# Interface edits in an antibody Fv against a bacterial DUF6883 domain-containing protein

Target, a DUF6883 domain-containing protein: MKLPNYEQVIVPQKKITAYLLSLTHPDGKSKAKFFLKFGFTVDNWKIMATAFINHAADHELAKIEPSPFGTRYVIEGELITPDGRNPAVRSVWFIATGDDTPRLVSAYPLE

Starting Fv, numbered sequentially along each chain: VH: QITLKESGPTLVKPTQTLTLTCTFSGFSVPVSEMVASWIRQPPGKALEWLALILKNGKTYNNPSLKSRLTVTKDTSKNQVVLTMTNMDPVDTATYYCARHVLPEGFAYWGQGTLVTVSS VL: DIQMTQSPSSLSTSVGDRVTITCRASQGISYFLAWYQQKPGKAPKLLIYEADELASGVASRFSGSGSGTDFTFTISSLQPEDVATYFCQQLKSTPLTFGQGTKLEIK

The two are predicted to dock like this:
């Protein structure tokens, strides 16, 4: 089973540039160190957005976690990276109650 | 800047109906696009969730208070309104409104308003 | 209803110490847990969301961990301004219940 509406996902620019690739973000800087070393850059954030879009399209759901505010969807698998090392990554997506568009919430290395 | 402000009476007699409003200011979306909640805290005690109202107007009330609570949106005034019937001295508390945003949740709270229920 | 049990109920420690507070849910709540700081006379301030994500503008000495039923909140090095009561809240299902709180003081 795949993320519902995975063809219509949104990866917000600020999620990438201000969080996942930000070395100054207090919660995101360890994530930033990981993603930057695999070749993502702030200047070409759209490459990273495309990588997460493909991550949702290429892998099956690991978890489905409903709440009153919407449903959290967890996807685990290889993330295509500019340097070709393609590490295992968890991406977390959310579909808000009353909406059908998945949005990227966070991502984590799996090692 | 998003701000929330609770307004209403600070003193209510037992059996009366309490009406509180939460006014939203300094944000780019109308209250019709917001998810909001009411929470109360008796002096020196834990927070108690009261009610939730979603973007589509669906509401959830704390089952322990369900028949006493009504939450509505007044889109013309950009407000969320709590009505609580049959007030009792045990309902004395600070009442907060809060706004839920994704991904963080209840990131925005009003300053709270103390409501005292006594004869 | 999902009950949230916090421990300890109060804690007194020194500036610079590591602080650990736990929260246990009576049923599985996945990652749907938030941590708040509340100072006297003030509204709660969101610190941690989804169990382990730091809220915007919150200092990096604060962190959270756990999933399912057992959750931990940590202050890596206690500062004087961290004197407050700390609450967890589950957001998995209504009623969106809070823990009883942990009052943190400096010796």
């Amino acid at each position: 089973m795949k993320l519902p509406n995975y063809e219509q996902v949104i990866v917000p620019q600020k999620k990438i540039t201000a969080y996942l690739l930000s070395l100054t973000h207090p919660d995101g800087k360890s994530k930033a160190k990981f993603f930057l070393k695999f070749g993502f850059t702030v200047d070409n954030w759209k490459i990273m957005a495309t990588a997460f879009i493909n991550h949702a399209a290429d892998h099956e759901l690991a978890k489905i976690e409903p709440s009153p505010f919407g449903t959290r969807y967890v996807i685990e698998g290889e993330l295509i990276t500019p340097d070709g090392r393609n590490p295992a990554v968890r991406s977390v997506w959310f579909i808000a109650t009353g909406d059908d568009t998945p949005r990227l919430v966070s991502a984590y290395p799996l090692e | 800047q998003i701000t929330l402000k609770e307004s209403g009476p600070t003193l209510v007699k037992p059996t009366q109906t309490l009406t509180l409003t939460c006014t939203f200011s300094g944000f780019s979306v109308p209250v019709s696009e917001m998810v909001a909640s009411w929470i109360r805290q008796p002096p020196g005690k834990a927070l108690e969730w009261l009610a939730l109202i979603l973007k589509n107007g669906k509401t959830y009330n704390n089952p322990s208070l369900k028949s006493r609570l009504t939450v509505t949106k007044d889109t013309s005034k950009n407000q969320v309104v709590l009505t609580m019937t049959n007030m009792d001295p045990v309902d004395t508390a600070t009442y907060y409104c809060a706004r839920h945003v994704l991904p963080e949740g209840f990131a925005y709270w009003g300053q709270g308003t103390l409501v005292t229920v006594s004869s | 209803d999902i009950q949230m049990t916090q421990s300890p109920s109060s804690l007194s420690t020194s500036v610079g110490d590591r602080v650990t507070i736990t929260c246990r849910a009576s049923q599985g709540i996945s990652y749907f847990l938030a941590w708040y700081q509340q100072k006297p006379g003030k509204a709660p301030k969101l610190l941690i969301y989804e169990a382990d994500e730091l809220a915007s503008g919150v200092a990096s000495r604060f962190s959270g961990s756990g999933s399912g039923t057992d959750f931990t909140f940590t202050i890596s090095s206690l500062q004087p301004e961290d004197v407050a009561t700390y609450f967890c809240q589950q957001l998995k299902s209504t009623p969106l219940t809070f823990g009883q709180g942990t009052k943190l003081e400096i010796k």

All structures and binding outcomes described here were computed, and none was measured.

## Tryptophan in place of light Glu53

Light Glu53, in CDR-L2, hydrogen-bonded to target Tyr19, Ser106 and Tyr108 and formed a salt bridge with target Lys31, while lying near the like-charged target Asp27. Tryptophan pushed predicted binding downward, so the starting design remained the current lead. The variant could not be placed reliably on the target. The large indole may have fitted poorly there.

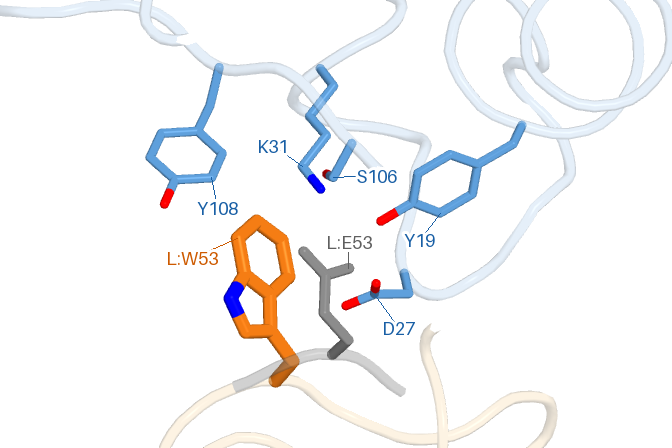
Tryptophan (orange) in place of light Glu53 (gray), with target Tyr19, Asp27, Lys31, Ser106 and Tyr108 in blue. Throughout, dashed lines are the polar contacts of just the one model drawn; the text follows the consensus of the predictions, so the two can differ.

## Tryptophan in place of light Leu91

Light Leu91, in CDR-L3, rested against target Phe69. With tryptophan, modelled binding rose, and the variant became the current lead. The indole kept that contact and also reached target Ser67 and Phe94, probably filling hydrophobic space that leucine left open. Heavy Leu54, Leu102 and Pro103 gained contacts, while heavy Phe106 loosened from target Phe69.

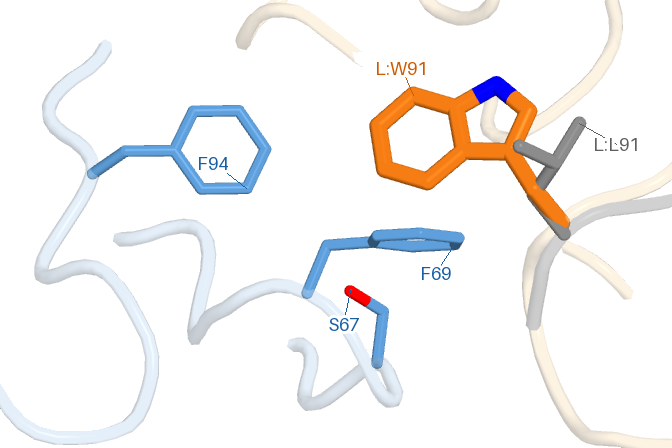
Tryptophan in place of light Leu91, with target Ser67, Phe69 and Phe94.

## Alanine in place of light Leu96

Light Leu96, also in CDR-L3, lay against target Phe69. In the alanine variant, the predicted association was far weaker than in the current lead, and the edit was dropped. Alanine made no lasting target contact, and light Glu53 lost its hydrogen bond to target Tyr108. A methyl group was probably too short to help enclose the target's aromatic ring.

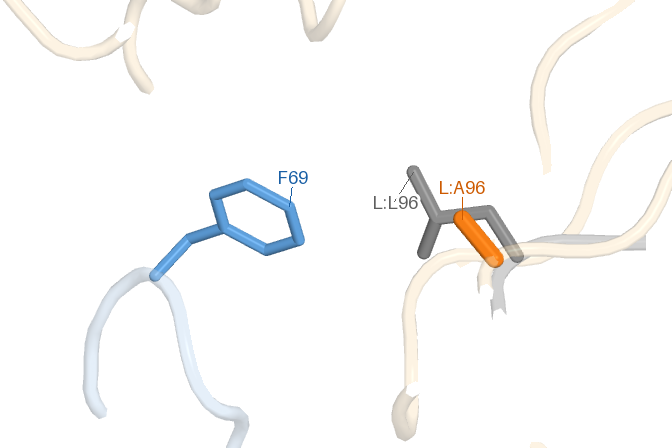
Alanine in place of light Leu96, with target Phe69.

## Methionine in place of heavy Pro103

Heavy Pro103, in CDR-H3, touched target Phe94 and Val105. Methionine lowered computed binding and was not kept. It reached the same residues, but heavy Leu102 lost target Phe69 and light Phe32 lost target Phe94. Proline's rigid ring may have held the loop in a shape that supported its neighbors.

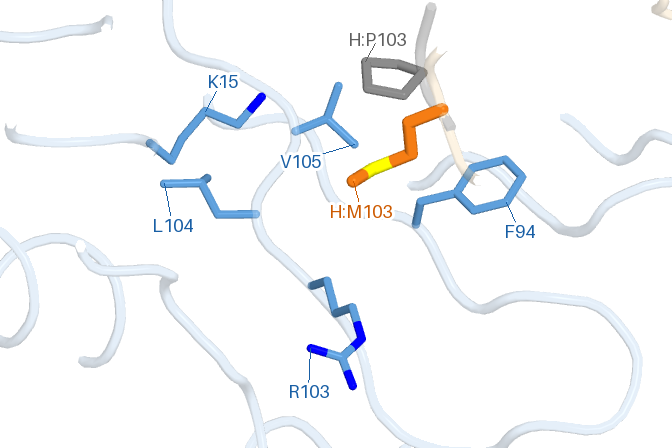
Methionine in place of heavy Pro103, with target residues including Phe94 and Val105.

## Aspartate in place of heavy Asn56 and phenylalanine in place of light Tyr49

Heavy Asn56, in CDR-H2, grazed target Thr97 and Gly98, and light Tyr49, in the framework, brushed target Tyr19. Given both edits, predicted binding dropped, and neither was retained. Neither new residue held a steady target contact. The original contacts were too marginal to explain the loss, and the two effects could not be separated.

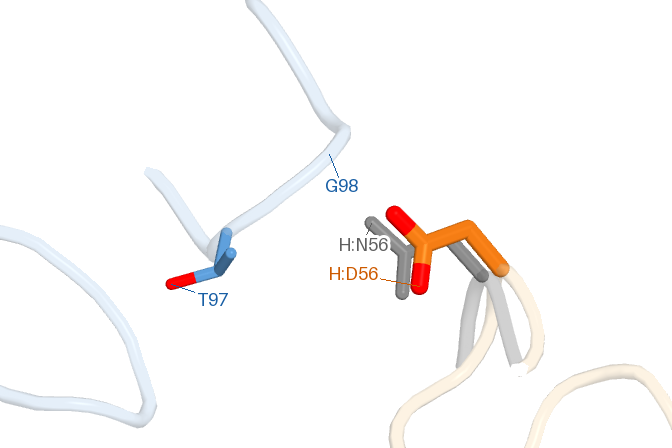
Aspartate in place of heavy Asn56, with target Thr97 and Gly98.

## Proline in place of heavy Leu102

Heavy Leu102, in CDR-H3, contacted target Phe69, Phe94 and Ala96. The proline variant was predicted to bind more strongly than the current lead and replaced it. Proline kept both aromatic partners but gave up target Ala96. Light Tyr49 and Asp52 gained hydrogen bonds to target Lys15 and Tyr108, respectively, and light Glu50 reached target Val105, although light Phe32 and Glu53 lost some contacts. A stiffer loop may have seated the Fv more favorably.

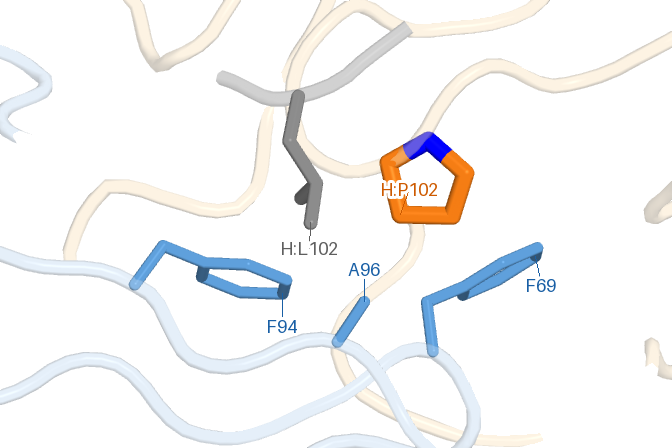
Proline in place of heavy Leu102, with target Phe69, Phe94 and Ala96.

## Leucine in place of light Trp91

Light Trp91 spanned target Phe69 and Phe94. Returning to leucine pushed modelled binding sharply downward, so tryptophan stayed. Leucine reached only target Phe69, and contacts elsewhere with target Pro68, Thr97 and Val105 disappeared. This supported the inference that a large ring bridging both phenylalanines steadied the wider interface.

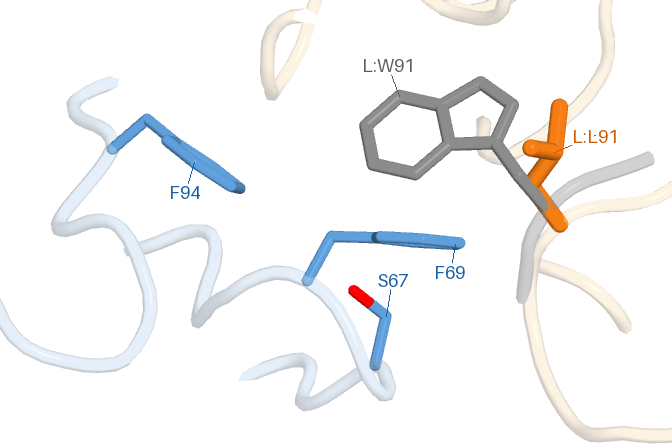
Leucine in place of light Trp91, with target Ser67, Phe69 and Phe94.

## Tryptophan in place of heavy Leu52 and isoleucine in place of light Asp52

Heavy Leu52, in CDR-H2, touched target Phe69. Light Asp52, in CDR-L2, hydrogen-bonded to target Tyr108 and made a backbone hydrogen bond with target Tyr19. With both edits, computed binding fell steeply, and the pair was discarded. Tryptophan contacted target Pro68 and Phe69, while heavy Tyr60 lost target Pro68. Isoleucine lay against target Tyr108 without either hydrogen bond. Crowding, lost polar bonds or both could have been responsible.

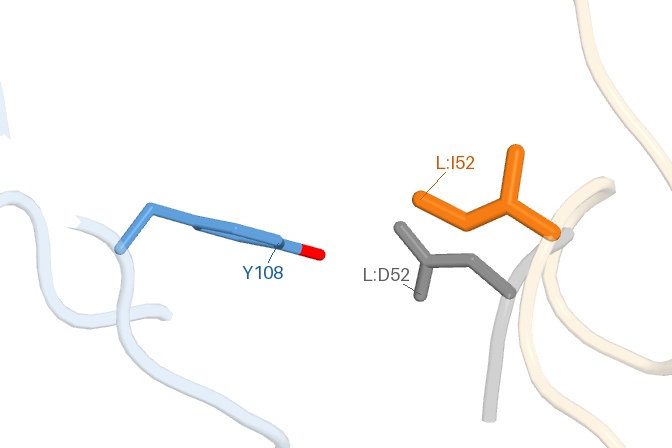
Isoleucine in place of light Asp52, with target Tyr108.

## Aspartate in place of light Tyr49

Light Tyr49 hydrogen-bonded to target Lys15. In the aspartate variant, predicted binding was far weaker than in the current lead, which stood. Aspartate found no stable partner on the target, and neighboring light Glu50 lost its salt bridge to target Arg72. Another negative charge beside an already acidic loop may have disturbed that pairing.

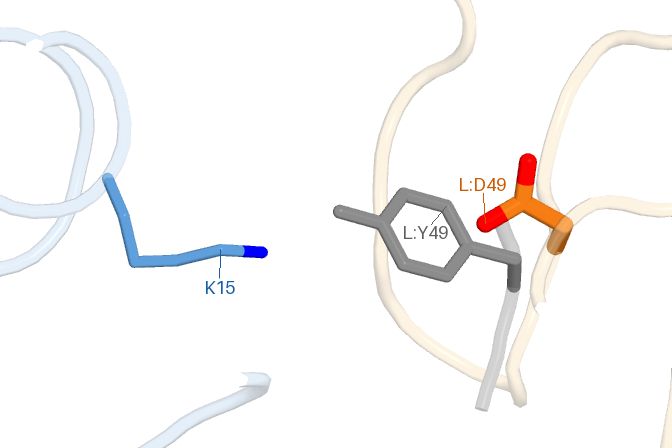
Aspartate in place of light Tyr49, with target Lys15.

## Proline in place of light Tyr49

Proline at the same position also removed the side chain that bonded to target Lys15. This edit left expected binding essentially unmoved and was not adopted. Proline had no persistent target contact, and light Glu53 lost its hydrogen bonds, but heavy Phe106 met target Phe69 and light Leu54 met target Pro26. The bond to target Lys15 thus appeared dispensable, and its loss alone was unlikely to explain the aspartate result.

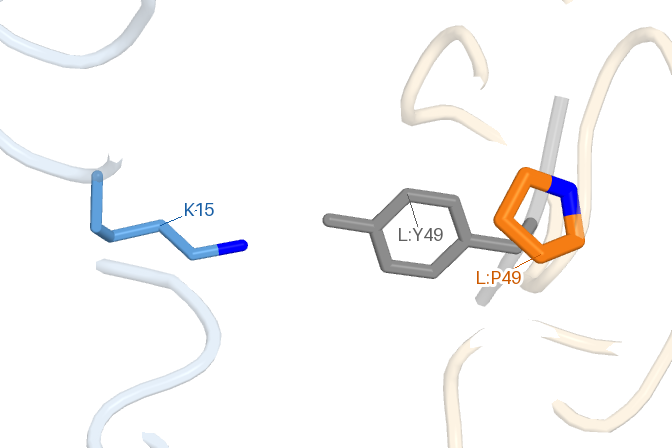
Proline in place of light Tyr49, with target Lys15.

## Valine in place of heavy Phe106

Heavy Phe106, in CDR-H3, only skimmed target Phe69. Given valine, modelled binding dropped, and the edit was set aside. Valine did not engage the target steadily, and heavy Leu54 lost target Thr97. The aromatic ring may have braced the surrounding binder residues despite its slight direct contact.

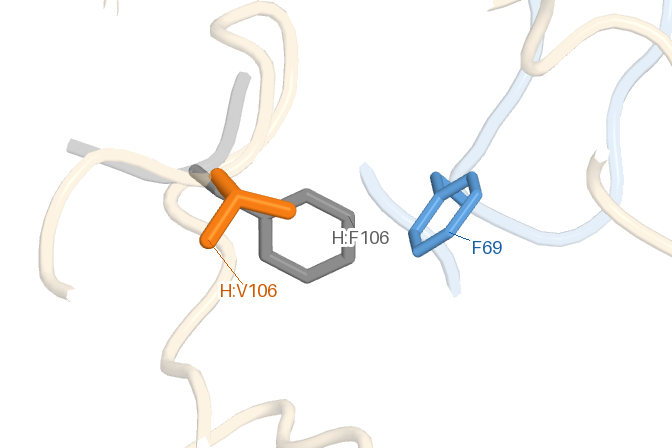
Valine in place of heavy Phe106, with target Phe69.

## Methionine in place of heavy Pro102 and arginine in place of light Phe32

Heavy Pro102 sat against target Phe69 and Phe94, while light Phe32, in CDR-L1, covered target Glu65, Ser67 and Arg72. This variant's computed association was much weaker than the current lead's, and it was not kept. No dependable binding arrangement emerged. A looser loop or repulsion from target Arg72 was plausible, but neither edit was tested alone.

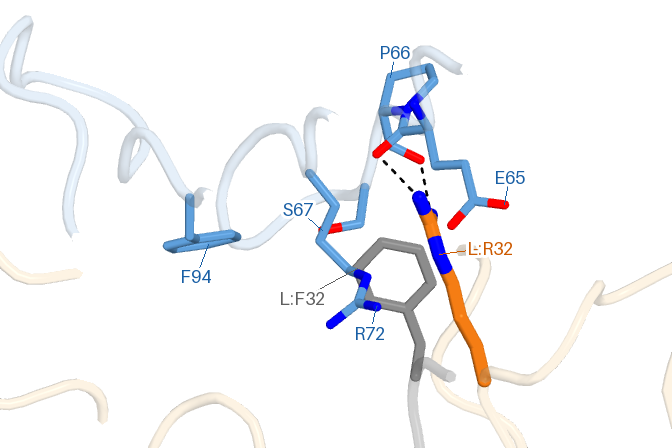
Arginine in place of light Phe32, with target Glu65, Pro66, Ser67, Arg72 and Phe94.

## Glutamine in place of light Phe32 and tyrosine in place of light Glu53

Light Phe32 contacted target Glu65, Ser67 and Arg72. Light Glu53 hydrogen-bonded to target Tyr19 and Ser106 and paired with target Lys31. Together, the edits drove predicted binding far downward and were rejected. The modelled complex was too uncertain for contacts to be read. Lost aromatic packing at light position 32 or excess bulk at light position 53 may have contributed.

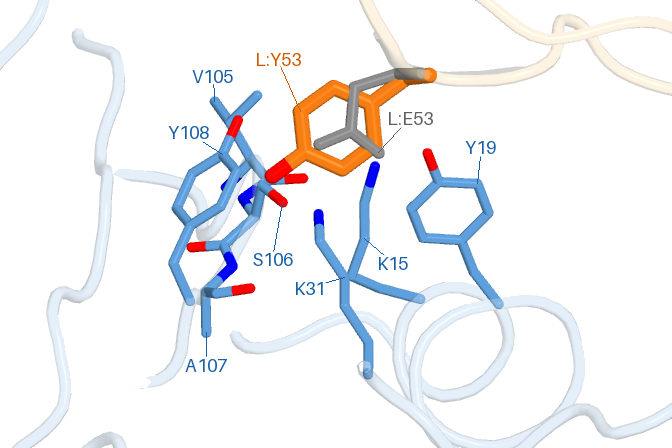
Tyrosine in place of light Glu53, laid onto the earlier design's pose, with target residues including Tyr19, Lys31 and Ser106.

## Leucine in place of heavy His100

Heavy His100, in CDR-H3, bordered target Phe69. With leucine, expected binding fell sharply, so histidine remained. Leucine still touched that ring, but heavy Tyr60 and light Thr94 both lost target Pro68, and heavy Leu54 shifted from target Thr97 to Phe69. Histidine's flat shape or polarity may have organized the pocket in a way leucine could not.

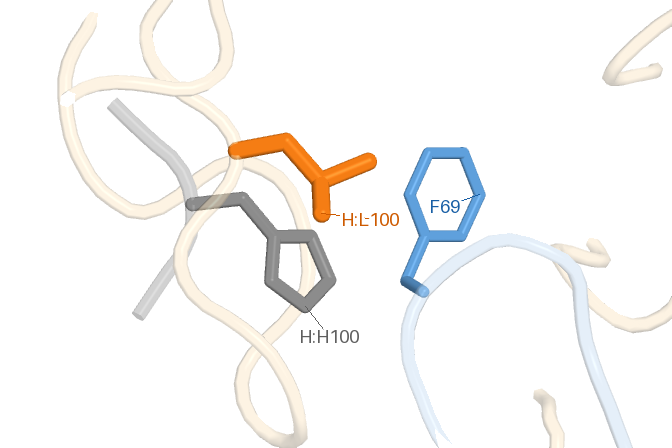
Leucine in place of heavy His100, with target Phe69.

## Arginine in place of light Ser93

Light Ser93, in CDR-L3, made glancing contact with target Pro68. The arginine variant was predicted to bind about as strongly as the current lead and was not carried forward. Arginine stayed equally peripheral, although light Leu54 gained contacts with target Pro26 and Asp27. This side chain probably contributed little to the interface.

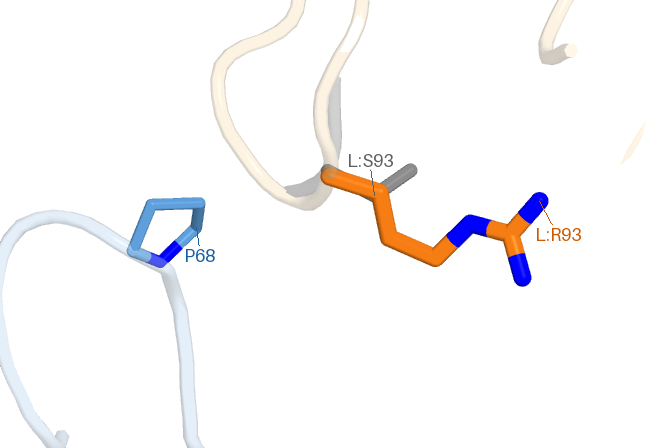
Arginine in place of light Ser93, with target Pro68.

## Tyrosine in place of heavy Phe106 and isoleucine in place of light Glu53

Heavy Phe106 grazed target Phe69, and light Glu53 made polar contacts with target Tyr19, Lys31 and Ser106. The two edits pushed computed binding upward, and the variant became the current lead. Tyrosine's contact remained marginal, while isoleucine traded the polar bonds for packing against target Tyr19 and Val105. A compact hydrophobic side chain may have suited that patch, although the gain could not be assigned to either edit.

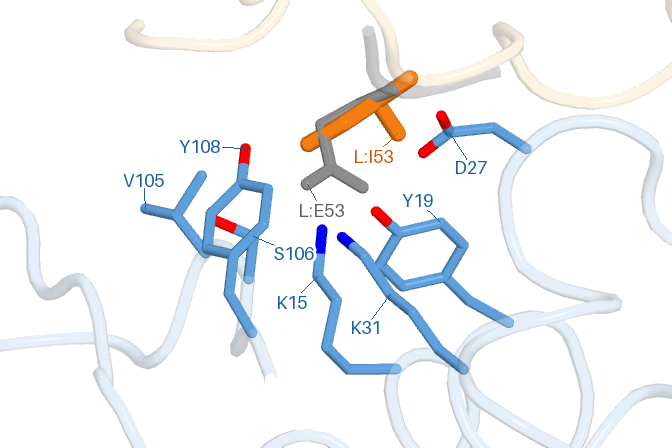
Isoleucine in place of light Glu53, with target residues including Tyr19, Lys31, Val105 and Ser106.

## Valine in place of light Leu96

Light Leu96 still rested on target Phe69. Given valine, modelled binding stayed roughly level, and leucine was retained. Valine preserved the contact that alanine had lost, suggesting that a branched aliphatic side chain sufficed if it reached the ring.

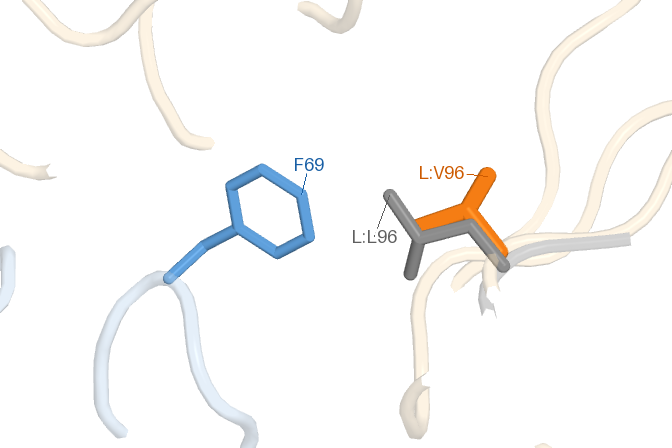
Valine in place of light Leu96, with target Phe69.

## The retained edits: light Trp91 and Ile53, heavy Pro102 and Tyr106

The best design overall carried these four edits and was predicted to bind far better than the start, with a confidently modelled interface.

Final sequence: VH: QITLKESGPTLVKPTQTLTLTCTFSGFSVPVSEMVASWIRQPPGKALEWLALILKNGKTYNNPSLKSRLTVTKDTSKNQVVLTMTNMDPVDTATYYCARHVPPEGYAYWGQGTLVTVSS VL: DIQMTQSPSSLSTSVGDRVTITCRASQGISYFLAWYQQKPGKAPKLLIYEADILASGVASRFSGSGSGTDFTFTISSLQPEDVATYFCQQWKSTPLTFGQGTKLEIK

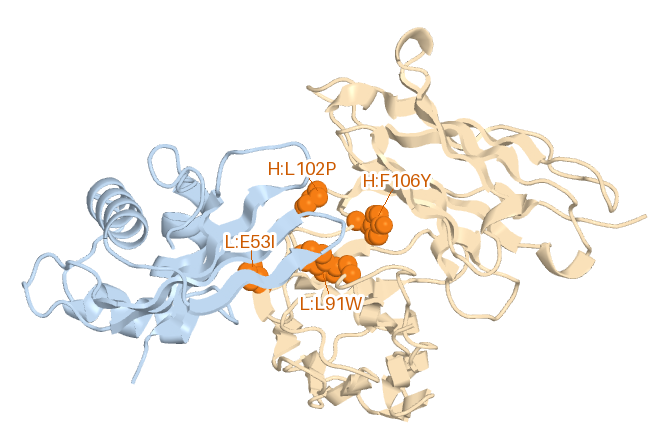
The final complex, with the target in pale blue, the binder in pale orange and side chains that differ from the start as orange spheres.

The predictions favored a binder that enclosed target Phe69 and extended onto target Phe94. That meant a large aromatic residue at light position 91, leucine or valine at light 96, histidine at heavy 100 and prolines at heavy 102 and 103. An aromatic ring was preferred at heavy 106, and heavy Val35 and Leu52 completed the pocket.

Beside this core, the favored design held target Arg72 with light Phe32 and the acidic light Glu50, and hydrogen-bonded to target Tyr108 through light Asp52. It placed light Ile53 against target Tyr19 and Val105, a choice tested only alongside heavy Tyr106. Light position 93 tolerated arginine, and light 49 tolerated proline.

The predictions disfavored leucine at light 91, alanine at light 96, aspartate at light 49 and tryptophan at light 53, along with leucine at heavy 100, methionine at heavy 103 and valine at heavy 106. Polar replacements for light Phe32, tryptophan at heavy 52 and isoleucine at light 52 also fared poorly, though each was tried only as part of a pair.